Client: My target is the eukaryotic Defective in cullin neddylation protein: MGVDPSDVTLLVLAWAMGASKMGYLTHQEWETGAGRLGGASSAAELQKELQALFQALLGDIERFRDLHSFTHRFCREDPRRKNIDVNSAVVMLGLLFKPTWPAHASSLCEYFSGHKQLAQRGVSHDEWMMALQFCREILPDCSNFQDDGAWPVLLDDYVEWRRAKDGNA

The starting minibinder is: SMLRLALRVMQFLVNLGQELAKRLGDKDVAKTVDDYKKQLEGLRKEAAKPGLSDKEKKEIQDRVQEAANKLMKFLFEVMLR

Backbone model:
């Protein structure tokens, strides 16, 4: 309700600035951002540049993968924990995946939100990165999924959950 | 030019925060963003003074960057609630 697709520009800004952690940009990271952000003359033009940059990233899988990987690092709250909180994962999956994989974005967010183990342990970097690969390879209805050991257990279980929910089990 | 970029980034953050607060209907978020908006207005007035030395410009730039960092963190925390 409160988070809108345009809010992804905040994440894209942090990515372009090279932020290593939430809420802290070093002097060097500000200089990096100055080199990457265009010559916008106003906040409104900066908003447009960030929106255009996000659209460009959607069409460039290598750069989009970098943004996706950055998001996991950026959302780590405790430096002693490698996993990100499941609520953070749900918000960010919705922002990142909805434009290209709206069905997977909706269903993965629903599945993660109800997942008791993820609520306790969080989402690992490997699970996070494999979710991107999953959305790229697996059809929206999961009809081409093969349980051949290539995917993390979380995503095997997600497909079983989808098939039970959709009545295709 | 770094000072101008920092001011532009902070204004972008204020604008985004105002829209987020409106969509949430959250008066505490709106108040916090408004405080940053007022801080930004003051920093713009300082930056607009004629005759600023390079050292004075750098000091203003540092204060804008610190405020922008804090506002950015706050907005992410609100988004991830």

How does it sit?

Consultant: Every structure and binding outcome here is a computed prediction, not a measurement. The binder uses its first and third helices. Its M2, A6, V9, Q65 and A68 surround target W30, and its N69 hydrogen-bonds to that tryptophan and the target's L25 backbone. Binder F12 lies against target T9, L13, L46, Q47 and L50, while binder F76 meets target L10, L11, A14, M22, F74 and M92. This design is our first incumbent, the best so far, against which a trial is judged.

Client: What does the replacement A6T do?

Consultant: Predicted affinity decreases sharply, so the incumbent stays. Threonine touches target W30 just as alanine does, but binder M72 loses target L13. The branched side chain may shift the fit, though the contacts hardly explain so large a drop.

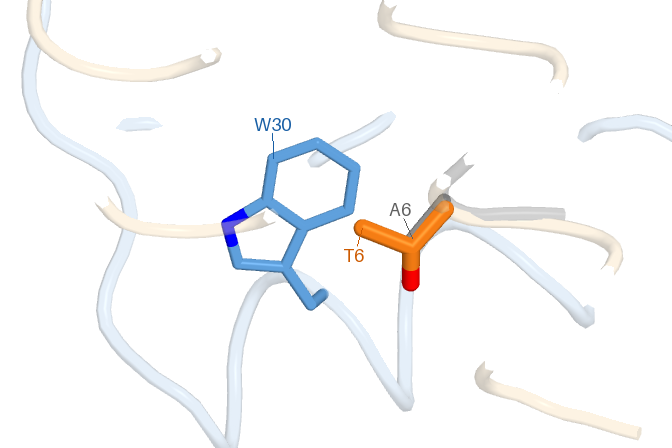
A6T beside target W30, with the old side chain gray, the new one orange and target residues blue. Throughout, dashed lines are the polar contacts of just the one model drawn; the discussion ignores those that don't recur across predictions.

Client: What about L24F with N69E?

Consultant: The pair is expected to hurt badly and is dropped. Originally, binder L24 touches target G2, and N69 bonds to target L25 and W30. The variant has no reliable modelled position, so its contacts are unknown. Glutamate lacks asparagine's hydrogen-bond donor, but either replacement could be responsible.

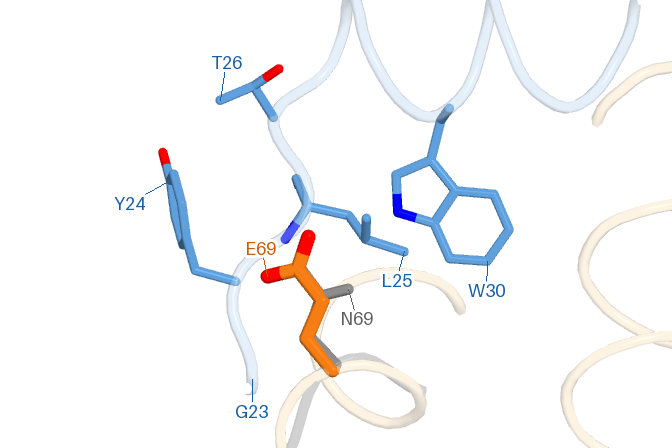
N69E, laid onto the earlier design's pose, near target Y24, L25 and W30.

Client: And L16F with E19K?

Consultant: This is expected to be a stronger binder, and it becomes the incumbent. In the first helix, F16 keeps leucine's contact with target L10 and adds D7. K19 grazes target S6, where glutamate has no lasting contact, and binder L80 gains target M92. A broader ring or a positive charge near the target's acidic residues could each contribute.

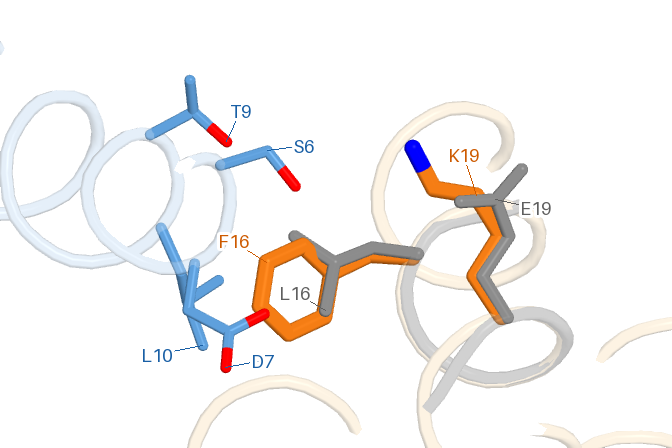
L16F and E19K with target S6, D7, T9 and L10.

Client: How do Q11Y and N69Y fare?

Consultant: Predicted affinity decreases greatly, and neither is kept. Y11 only skims target A43, which glutamine rests against. Y69 gives up asparagine's hydrogen bond to the target's L25 backbone and finds no stable partner, perhaps because the ring is too bulky. Binder R8 gains contacts, including a salt bridge to target E49, apparently without compensating.

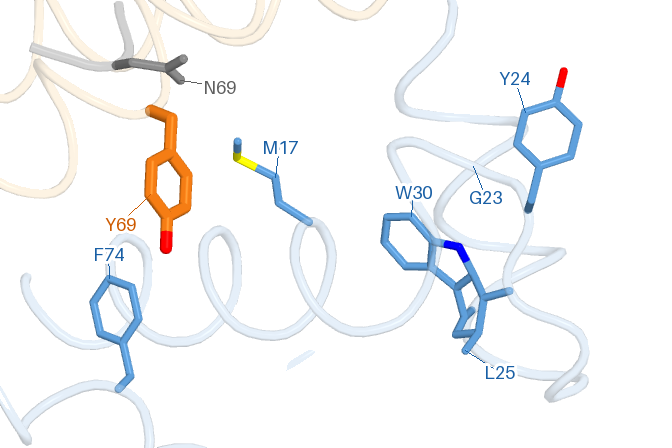
N69Y near target Y24, L25 and W30.

Client: In the third helix, what about Q65K with M72H?

Consultant: That makes a much weaker predicted binder, leaving the incumbent in place. K65 still touches target W30. H72, however, trades methionine's contacts with target L13 and L25 for L10, and binder F76 loses target A14. A polar ring probably suits these leucines less than a flexible hydrophobic chain, although lysine's share is unknown.

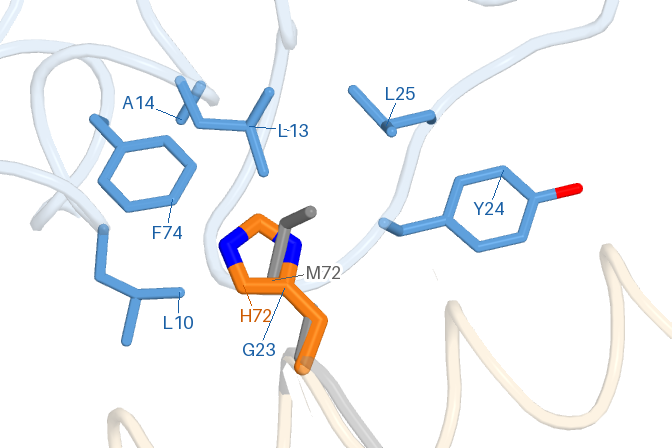
M72H among target L10, L13, A14 and L25.

Client: And Q65I with M79L?

Consultant: They are expected to help, and both enter the incumbent. The partners are unchanged: target W30 for position 65 and target D7 for position 79. Isoleucine offers the tryptophan a more hydrophobic surface, and leucine is less flexible than methionine, but the contacts do not show which matters.

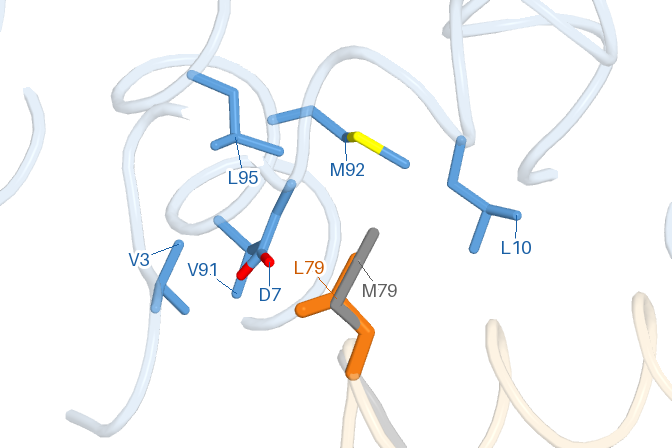
M79L near target D7, L10 and V91.

Client: What happens with R23Q?

Consultant: Predicted affinity is about the same, so arginine stays. Its salt bridge to target D7 becomes a hydrogen bond, and its bond to the target's G2 backbone disappears. Meanwhile, binder K19 forms a salt bridge with target D4 and a hydrogen bond with S6, which may offset the loss.

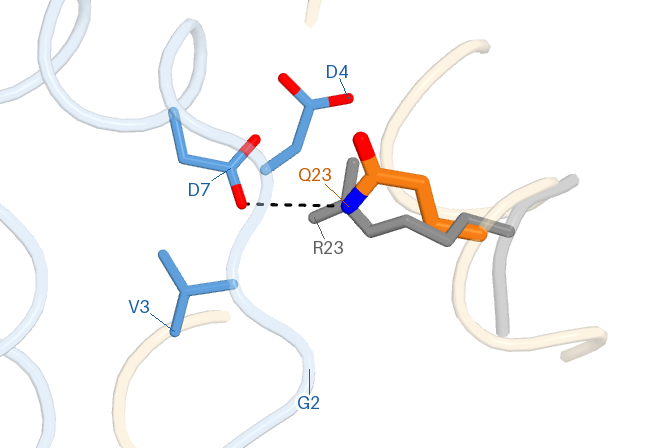
R23Q beside target G2, D4 and D7.

Client: What about F16M with R23F?

Consultant: Expect a far weaker binder; the incumbent stands. M16 only brushes the target, losing the ring's firm contact with D7 and L10. F23 lies against target G2 and V3 but cannot reproduce arginine's hydrogen bond or salt bridge. This acidic patch plausibly prefers a polar partner, though the two effects cannot be separated.

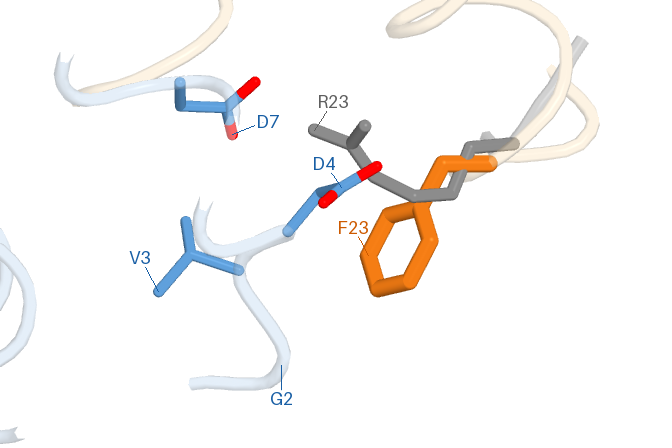
R23F beside target G2, V3, D4 and D7.

Client: And L5F?

Consultant: Predicted affinity increases, giving a new incumbent. Leucine at this first-helix position contacts target A34, whereas phenylalanine also reaches W30, G33, L37 and G38. Glycine and alanine leave the target surface open, so the ring can probably lie close and bury more of it. Here the credit belongs to a single replacement.

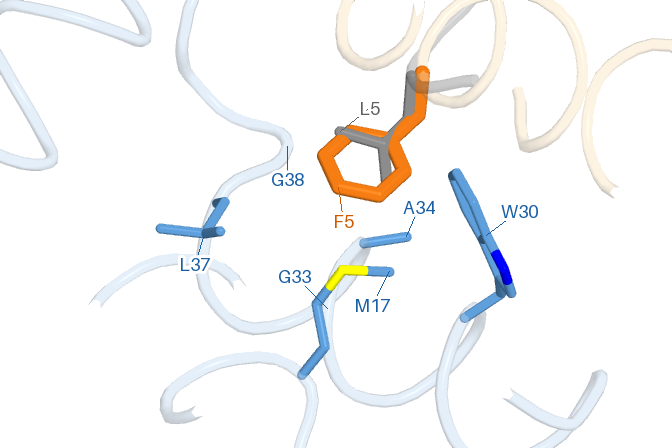
L5F against target W30, G33, A34, L37 and G38.

Client: How about R8T with R44Q?

Consultant: Predicted binding hardly moves, and neither is adopted. T8 loses arginine's hydrogen bond to the target's A40 backbone, but keeps S42 and adds L46, suggesting that the bond is dispensable. Position 44, in the binder's second helix, has no consistent target contact either way.

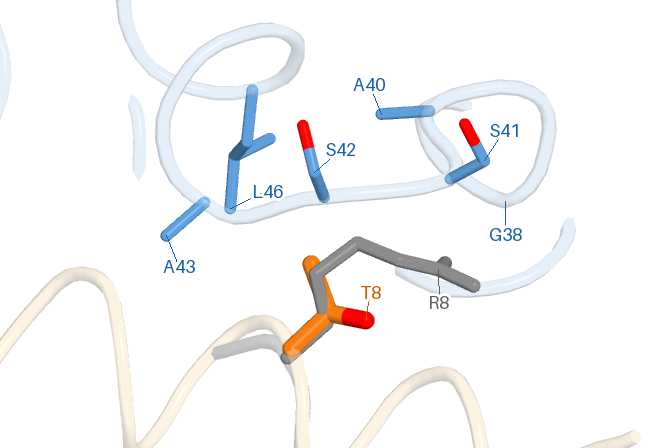
R8T near target A40, S42 and L46.

Client: What do F5Q and F76R do?

Consultant: Together they are expected to hurt, so both phenylalanines remain. Q5 merely grazes target A34 and G38. R76 touches target F74 and hydrogen-bonds to its backbone, but abandons the rest of that hydrophobic pocket. Lost nonpolar contact at either site, or both, is the likely cost.

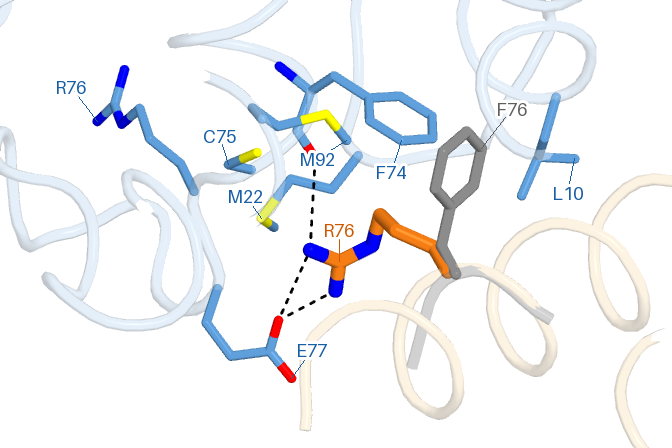
F76R with target L10, M22, F74 and M92.

Client: And A6T combined with R8I?

Consultant: Predicted affinity is essentially level, and the incumbent holds. T6 touches target W30 as alanine does. I8 gives up the bond to target A40 while contacting S41, S42 and L46. Evidently the earlier A6T penalty depends on context: R8I or the replacements adopted since may offset it.

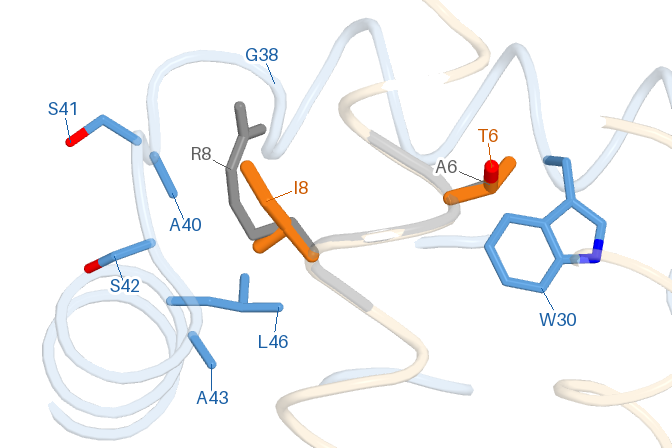
R8I and A6T with target W30, S41, S42 and L46.

Client: What about I65N with F76I?

Consultant: Predicted affinity decreases, and the pair is set aside. N65 stays against target W30, although binder D62 loses its hydrogen bond to target H27. I76 retains target L10, M22 and F74 but misses L11, A14 and M92. Isoleucine may be hydrophobic enough yet too small to fill the pocket.

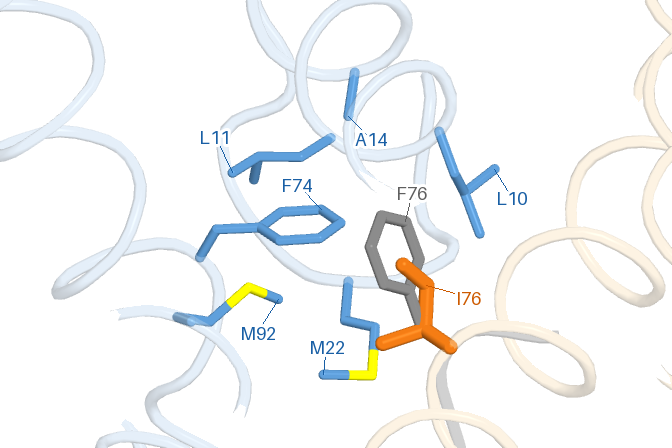
F76I among target L10, L11, A14, M22, F74 and M92.

Client: And L13E with F16T?

Consultant: No real change is predicted, so the incumbent continues. Binder position 13 is marginal with either side chain, and T16 loses the ring's contacts with target D7 and L10. Binder F12 and L75 pick up L10 instead, so neighbors may be covering for the missing ring.

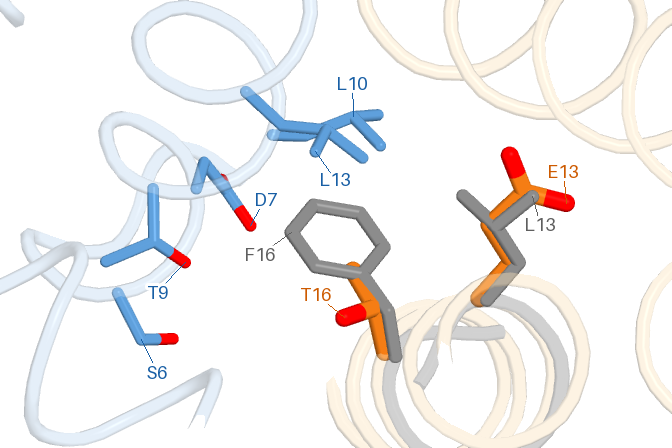
F16T and L13E near target D7, L10 and L13.

Client: What does I65S do?

Consultant: It is expected to bind about as well, and isoleucine stays. Serine still touches target W30, so a large hydrophobic side chain seems unnecessary here. That hints that M79L matters more in the earlier pair, without establishing it.

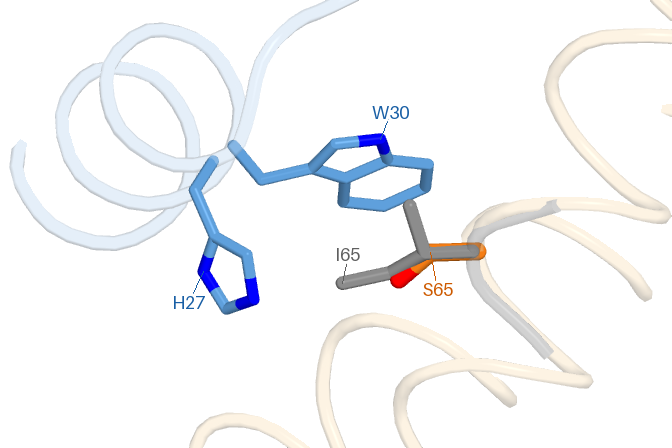
I65S beside target H27 and W30.

Client: Which design is best overall?

Consultant: The one carrying L5F, L16F, E19K, Q65I and M79L: SMLRFALRVMQFLVNFGQKLAKRLGDKDVAKTVDDYKKQLEGLRKEAAKPGLSDKEKKEIQDRVIEAANKLMKFLFEVLLR

Its modelled interface is confident, and it is expected to be a much stronger binder than the start.

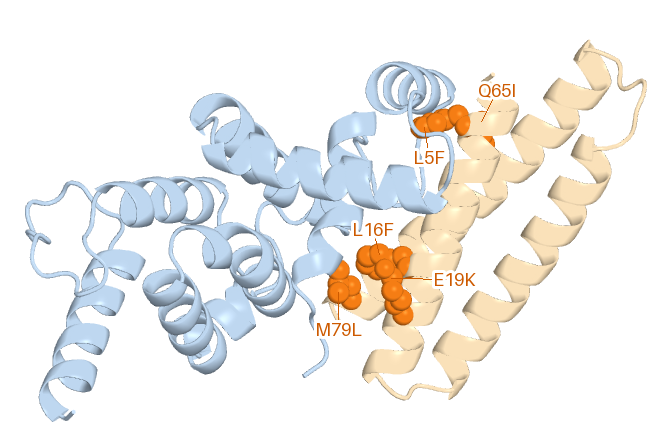
The final complex, with the target pale blue, the binder pale orange and side chains that differ from the start as orange spheres.

Client: So what does this target want from a binder?

Consultant: The predictions favor aromatic rings on its hydrophobic surfaces. The clearest case is binder F5, spanning target W30 to G38. Binder F76 fills the pocket around target M22 and F74, and F12 sits by target L13 and L46, though no trial replaces it. They also favor keeping binder M72 against the target's leucines, N69 bonded to target L25 and W30, and a polar or positive residue at binder position 23, facing target D4 and D7.

Binder positions 8 and 65 look tolerant, while 6 and 16 depend on context, with alanine and phenylalanine the safer choices. The predictions argue against glutamate or tyrosine at 69, histidine at 72, phenylalanine at 23, glutamine at 5, and smaller or charged residues at 76. Each of those warnings comes from paired replacements, so the individual blame remains an inference.